Designing a minibinder against a MarR family regulator

The target was a MarR family winged helix-turn-helix transcriptional regulator from Flavobacteriaceae, possibly one domain of the full protein.

Target sequence: MSEENLFKDEAKNWHARGYFKFLQVSGKVDVQLKKTLKEFGVTHSQLNVLNLLVKNHPNPLDAKTIKEKLIVPSPDLTRLLDRLVKKELVKRETCLDNRRKLDITVTDKGIELFYAAHSKAKKSVKNYFEDYISEEEARELFRILNKVQL

The starting binder, 94 residues long: QSEEEIEEVTEAFVKALQKEFGVDKVVAKNLGEADEEDFSKFLEIIAKRLGGEAEKKIAALKSDQKFNQLRTAAKKGDKDAAKELIALIAAVRQ

The site was a helical surface of the target, comprising Glu39, Phe40 and a stretch from Asp108 to Lys122 that mixes charged and hydrophobic side chains. All structures and binding outcomes here were computed, and none was measured. Each design was compared with the best so far, called the parent.

The first design changed alanine 59 to leucine, and predicted affinity increased. The starting binder had no reliable placement on the target, so there were no earlier contacts to compare. Leu59, in the binder's fourth helix, made no lasting contact, so any benefit was probably indirect. This became the parent.

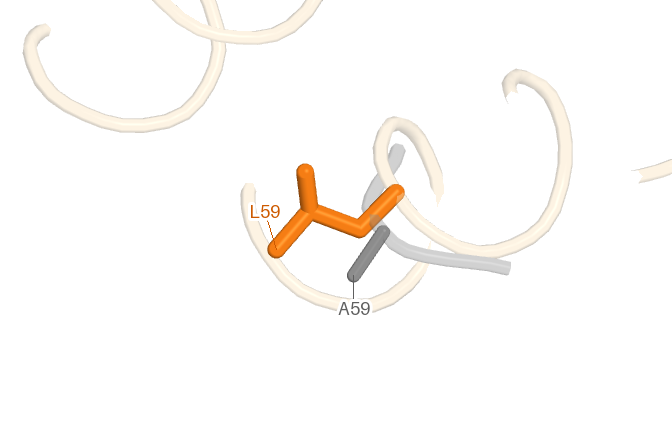
Alanine 59 to leucine, with no target residue close enough to draw; close-ups show old side chains in gray, new ones in orange and target residues in blue. Each close-up shows one of several predicted models, with close polar atoms joined by dashes; the discussion ignores those that don't recur across predictions.

Next came lysine 29 to glutamate, asparagine 30 to serine, phenylalanine 42 to leucine and isoleucine 46 to methionine. Predicted affinity fell sharply. In the parent's second helix, Lys29 formed a salt bridge with the target's Glu39, while Asn30 hydrogen-bonded to Glu39 and Lys120. In its third helix, Phe42 lay against the target's Tyr115 and Ala116, and Ile46 against Glu112. The variant could not be placed reliably. Putting a negative charge beside Glu39 may have contributed, but no mutation could be blamed alone.

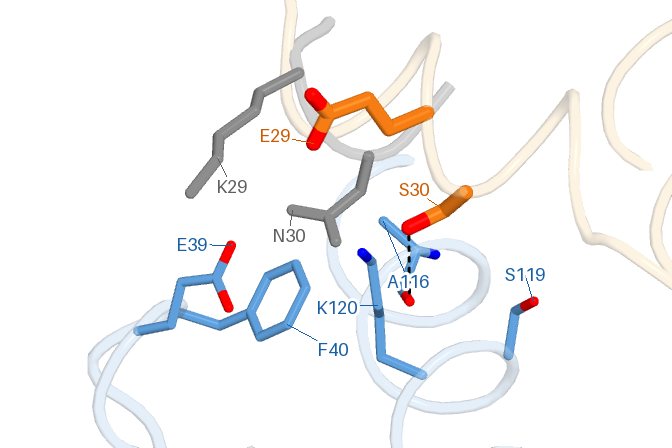
Asparagine 30 to serine and lysine 29 to glutamate, with the target's Glu39, Phe40, Ala116, Ser119 and Lys120.

Valine 27 to threonine, with isoleucine 45 to histidine, gave a large increase in predicted affinity. Binder position 27 moved from the target's Ala116 to Glu112. Position 45 left Tyr115 to pack against Asp108, Ile111 and Glu112, and hydrogen-bonded to Glu112. Histidine offers both a flat ring and a hydrogen-bond donor, which plausibly suits this acidic, partly greasy patch. Other contacts shifted too: the binder's Asp35 gained a backbone hydrogen bond to Ser119, and its Glu33 switched from Lys120 to Lys123. Both mutations were kept and share the credit.

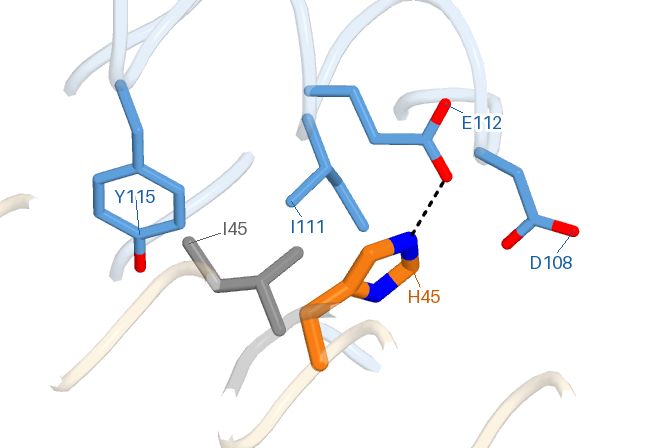
Isoleucine 45 to histidine, with the target's Asp108, Ile111, Glu112 and Tyr115.

The next design combined leucine 31 to valine, glutamate 33 to arginine, phenylalanine 42 to isoleucine and histidine 45 to arginine. Predicted affinity decreased greatly, and no dependable binding mode remained. The mutations shortened the side chain touching the target's Ala116, reversed the charge facing Lys123, and removed two rings that had rested on Glu112. Any of these could have mattered.

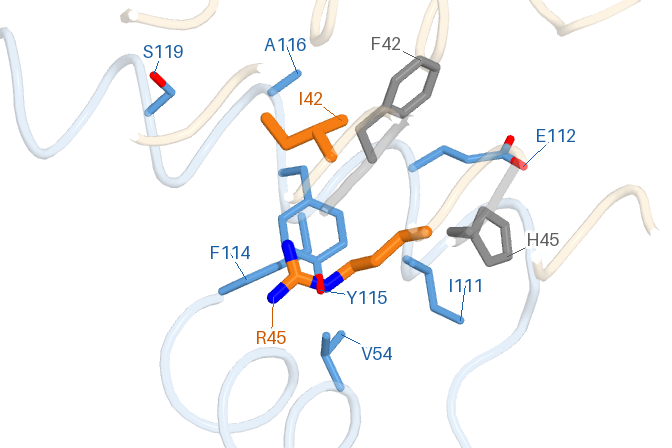
Histidine 45 to arginine and phenylalanine 42 to isoleucine, overlaid on the parent's pose near the target's Ile111, Glu112 and Tyr115.

With lysine 29 to leucine alone, predicted affinity dropped steeply, and the binder's position became uncertain. Leucine cannot form the salt bridge that lysine made with the target's Glu39. Both replacements tried here removed the positive charge, suggesting that this pairing helped anchor the second helix.

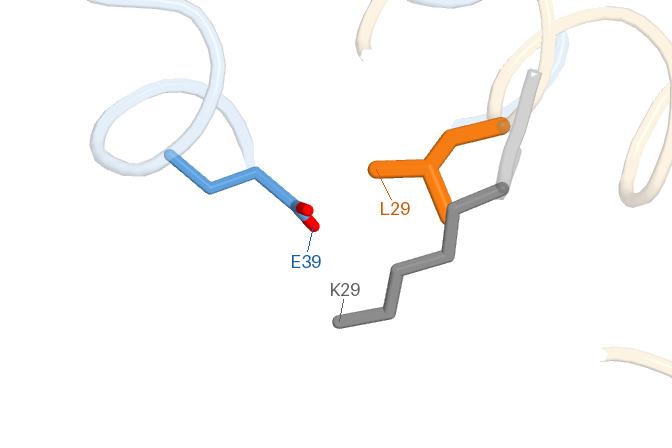
Lysine 29 to leucine, overlaid on the parent's pose beside the target's Glu39.

Another design carried valine 23 to isoleucine, glutamate 37 to tryptophan, aspartate 38 to glutamate and lysine 41 to glycine. Predicted affinity decreased. Ile23 still touched the target's Glu112, and Trp37 traded a salt bridge with Lys122 for packing against Phe114, Tyr115 and His118. Glu38 kept most of the aspartate's contacts but lost its hydrogen bond to the Ser119 backbone, and Gly41 only grazed Tyr115. The added aromatic surface apparently did not make up for the losses.

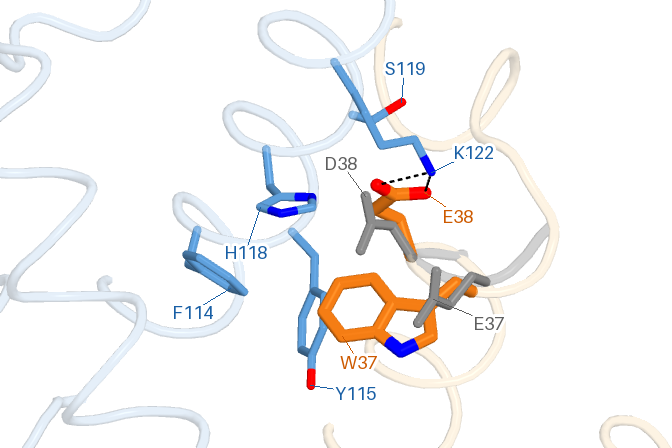
Aspartate 38 to glutamate and glutamate 37 to tryptophan, with the target's Phe114, Tyr115, His118, Ser119 and Lys122.

Changing valine 14 to alanine increased predicted affinity, giving a new parent. Neither side chain, in the binder's first helix, had a persistent contact with the target, and the binder's Glu33 actually lost its salt bridge to Lys123. The contacts do not explain the gain.

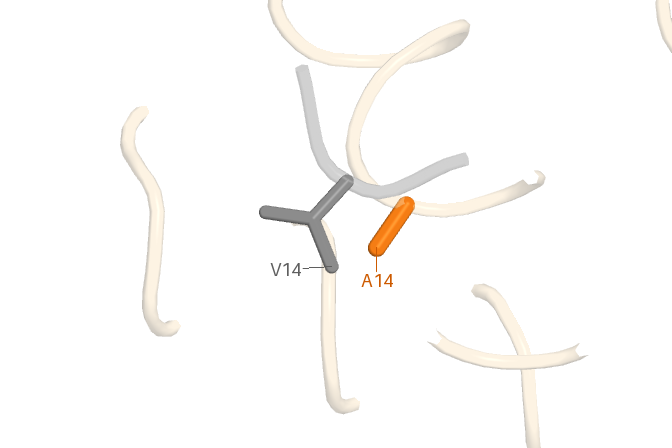
Valine 14 to alanine, with no target residue close enough to draw.

Threonine 10 to leucine, in the same helix, caused a large decrease in predicted affinity. Thr10 had not consistently touched the target, yet the variant had no trustworthy placement. A bulkier side chain may have disturbed the binder's own packing.

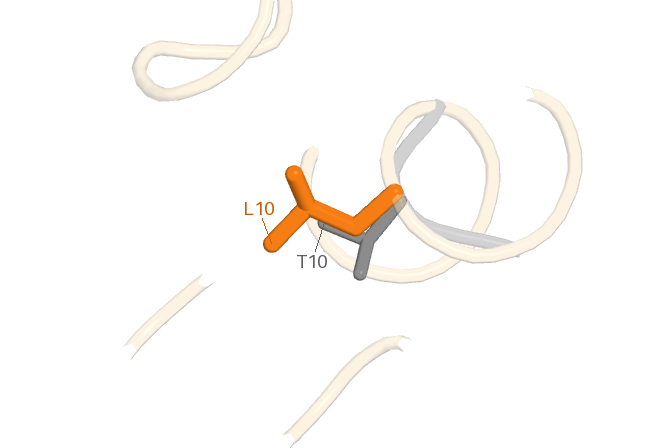
Threonine 10 to leucine, overlaid on the parent's pose, with no target residue close enough to draw.

Then alanine 34, aspartate 38 and lysine 41 each went to glutamine, and arginine 49 to tryptophan. Predicted affinity was far lower, with no settled binding mode. In the parent, Ala34 brushed the target's Ser119 and Lys41 lay on Tyr115. Asp38 hydrogen-bonded to His118 and Ser119 and paired with Lys122, while Arg49 paired with Glu112. Removing the charges behind two salt bridges is a plausible cause, though neither was tested separately.

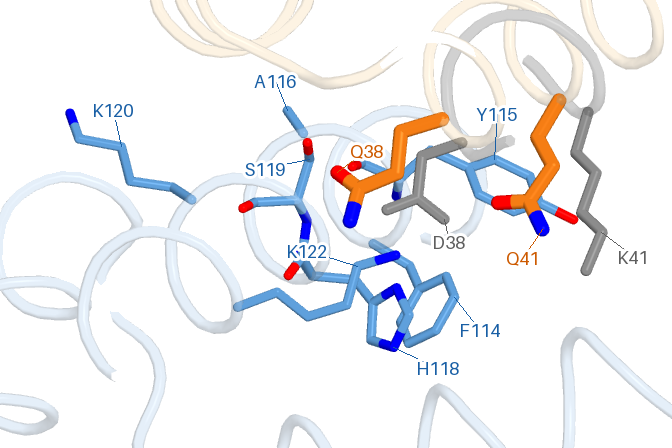
Aspartate 38 and lysine 41 to glutamine, overlaid on the parent's pose near the target's Tyr115, His118, Ser119 and Lys122.

Aspartate 64 to serine left predicted affinity essentially unchanged. This binder loop position made no stable target contact with either residue, and the parent was retained.

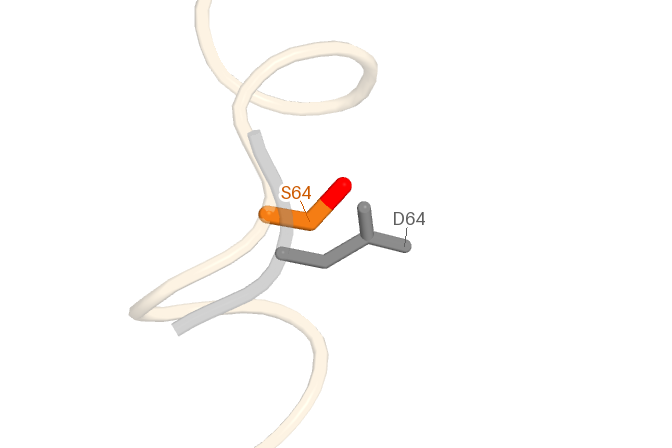
Aspartate 64 to serine, with no target residue close enough to draw.

Pairing glutamate 33 to leucine with aspartate 38 to glutamate decreased predicted affinity. Binder position 33 had no lasting contact before or after. Glu38 again lost the hydrogen bond to the target's Ser119 backbone, and this time its packing against His118 too. The extra methylene may make the side chain too long for this spot, although that mutation was never made alone.

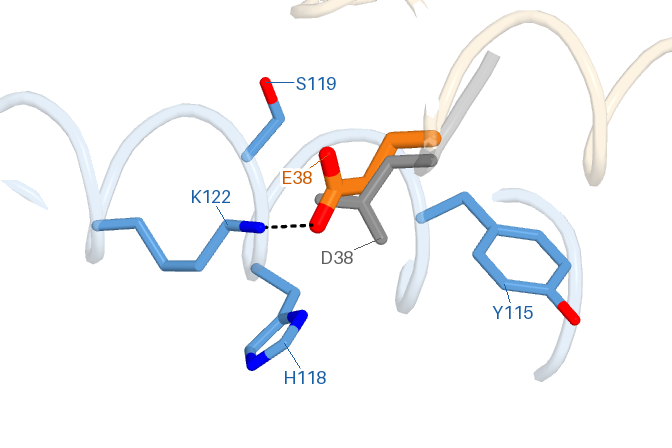
Aspartate 38 to glutamate, with the target's Tyr115, His118, Ser119 and Lys122.

For valine 26 to histidine, predicted affinity went down. His26 kept the valine's packing against the target's Glu39 and Phe40 and added a hydrogen bond to Glu39, but the binder's Ile46 lost touch with Glu112. The larger, more polar ring may have fitted less well despite its extra bond.

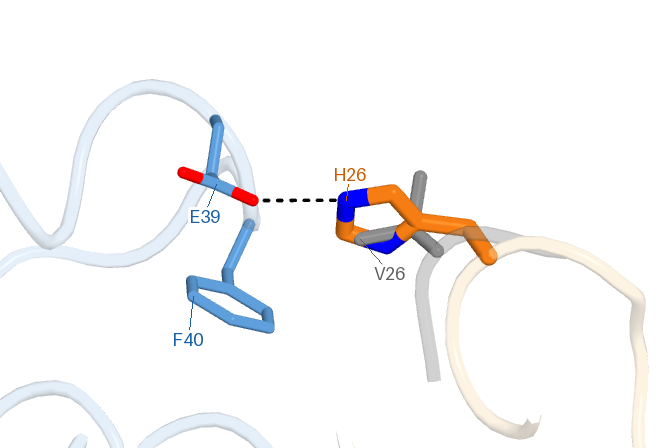
Valine 26 to histidine, with the target's Glu39 and Phe40.

Valine 26 to histidine was then combined with phenylalanine 42 to lysine. The decrease in predicted affinity was large, and the binder could no longer be placed with confidence. Since His26 alone had cost less, the further loss points to Lys42. The phenylalanine had packed against the target's Glu112 and Tyr115, and a flexible, charged chain is probably a poor substitute for that ring.

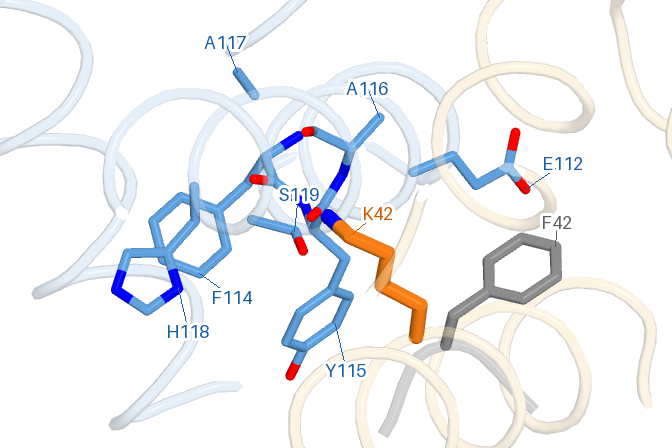
Phenylalanine 42 to lysine, overlaid on the parent's pose near the target's Glu112, Tyr115 and Ala116.

The following design changed valine 23 to leucine, lysine 41 to asparagine, isoleucine 58 to valine and glutamine 65 to proline. Predicted affinity increased, and all four were carried forward. Leu23, in a binder loop, still packed against the target's Glu112, and Asn41 against Tyr115. Positions 58 and 65 made no regular target contact, and the binder's Ile46 came away from Glu112. These contacts leave the improvement unexplained.

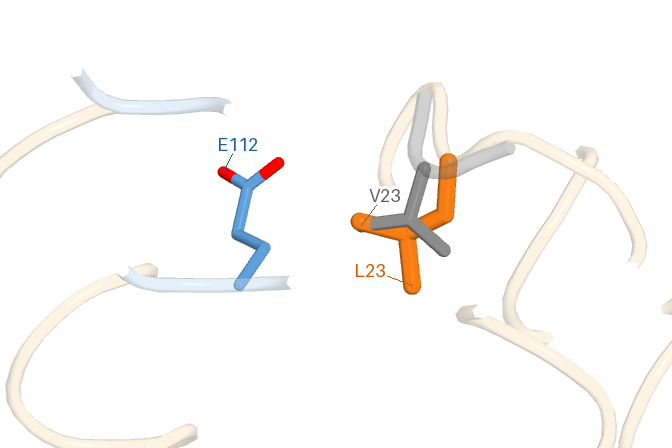
Valine 23 to leucine, with the target's Glu112.

After glutamate 37 to aspartate, predicted affinity stayed about level, so the parent stood. The shorter side chain lost the salt bridge to the target's Lys122. That bridge seemed dispensable, perhaps because the binder's Asp38 also paired with this lysine.

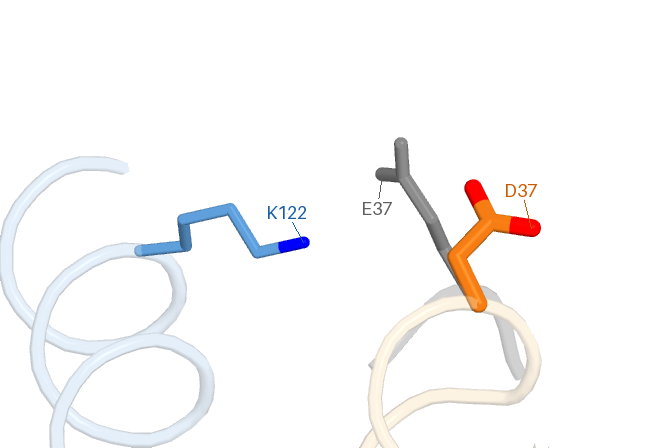
Glutamate 37 to aspartate, with the target's Lys122.

Alanine 16 to tyrosine, leucine 31 to isoleucine, glutamate 33 to asparagine and histidine 45 to leucine together decreased predicted affinity greatly. No reliable placement survived. Binder positions 16 and 33 had no consistent target contact, but Leu31 had packed against the target's Tyr115 and Ala116, and leucine at 45 could not replace the histidine's hydrogen bond to Glu112. The individual effects remained unresolved.

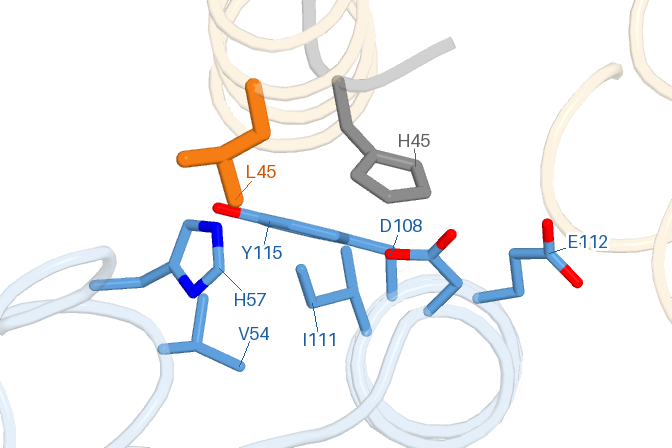
Histidine 45 to leucine, overlaid on the parent's pose near the target's Asp108, Ile111, Glu112 and Tyr115.

The best design overall was therefore the one carrying Ala14, Leu23, Thr27, Asn41, His45, Val58, Leu59 and Pro65. Its predicted affinity was far above the starting binder's, and its interface was modelled with confidence.

Final sequence: QSEEEIEEVTEAFAKALQKEFGLDKVTAKNLGEADEEDFSNFLEHIAKRLGGEAEKKVLALKSDPKFNQLRTAAKKGDKDAAKELIALIAAVRQ

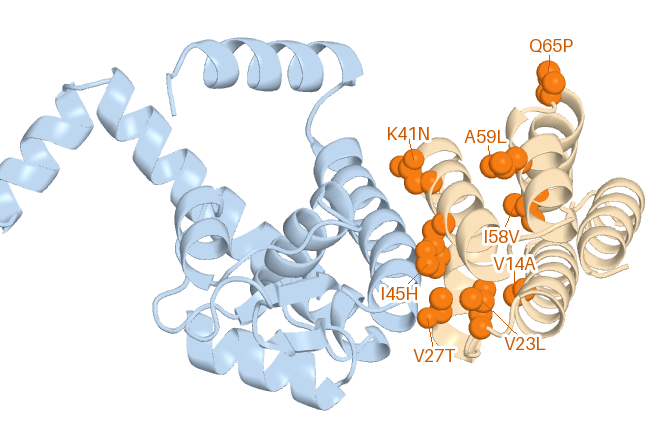
The final complex, with the target in pale blue, the binder in pale orange and side chains that differ from the start as orange spheres.

For this target, the predictions favored an interface carried by the binder's second and third helices. Near the target's Glu39 and Phe40, they favored compact Val26, hydrogen-bonding Asn30 and a positive Lys29, although that lysine's salt bridge was not among the final model's contacts. Around Tyr115, they favored hydrophobic Leu31 and aromatic Phe42. The patch around Glu112 took packing from Leu23 and Thr27, a hydrogen bond from His45 and a positive charge from Arg49. Facing His118, Ser119 and Lys122, a short, acidic Asp38 was preferred. Several of these preferences rest on mutations made in groups.

The predictions argued against removing the charge at binder position 29, putting histidine at 26 or lysine at 42, and probably against lengthening Asp38. They also disfavored leucine at 10, a reminder that residues away from the interface can matter as much as those within it.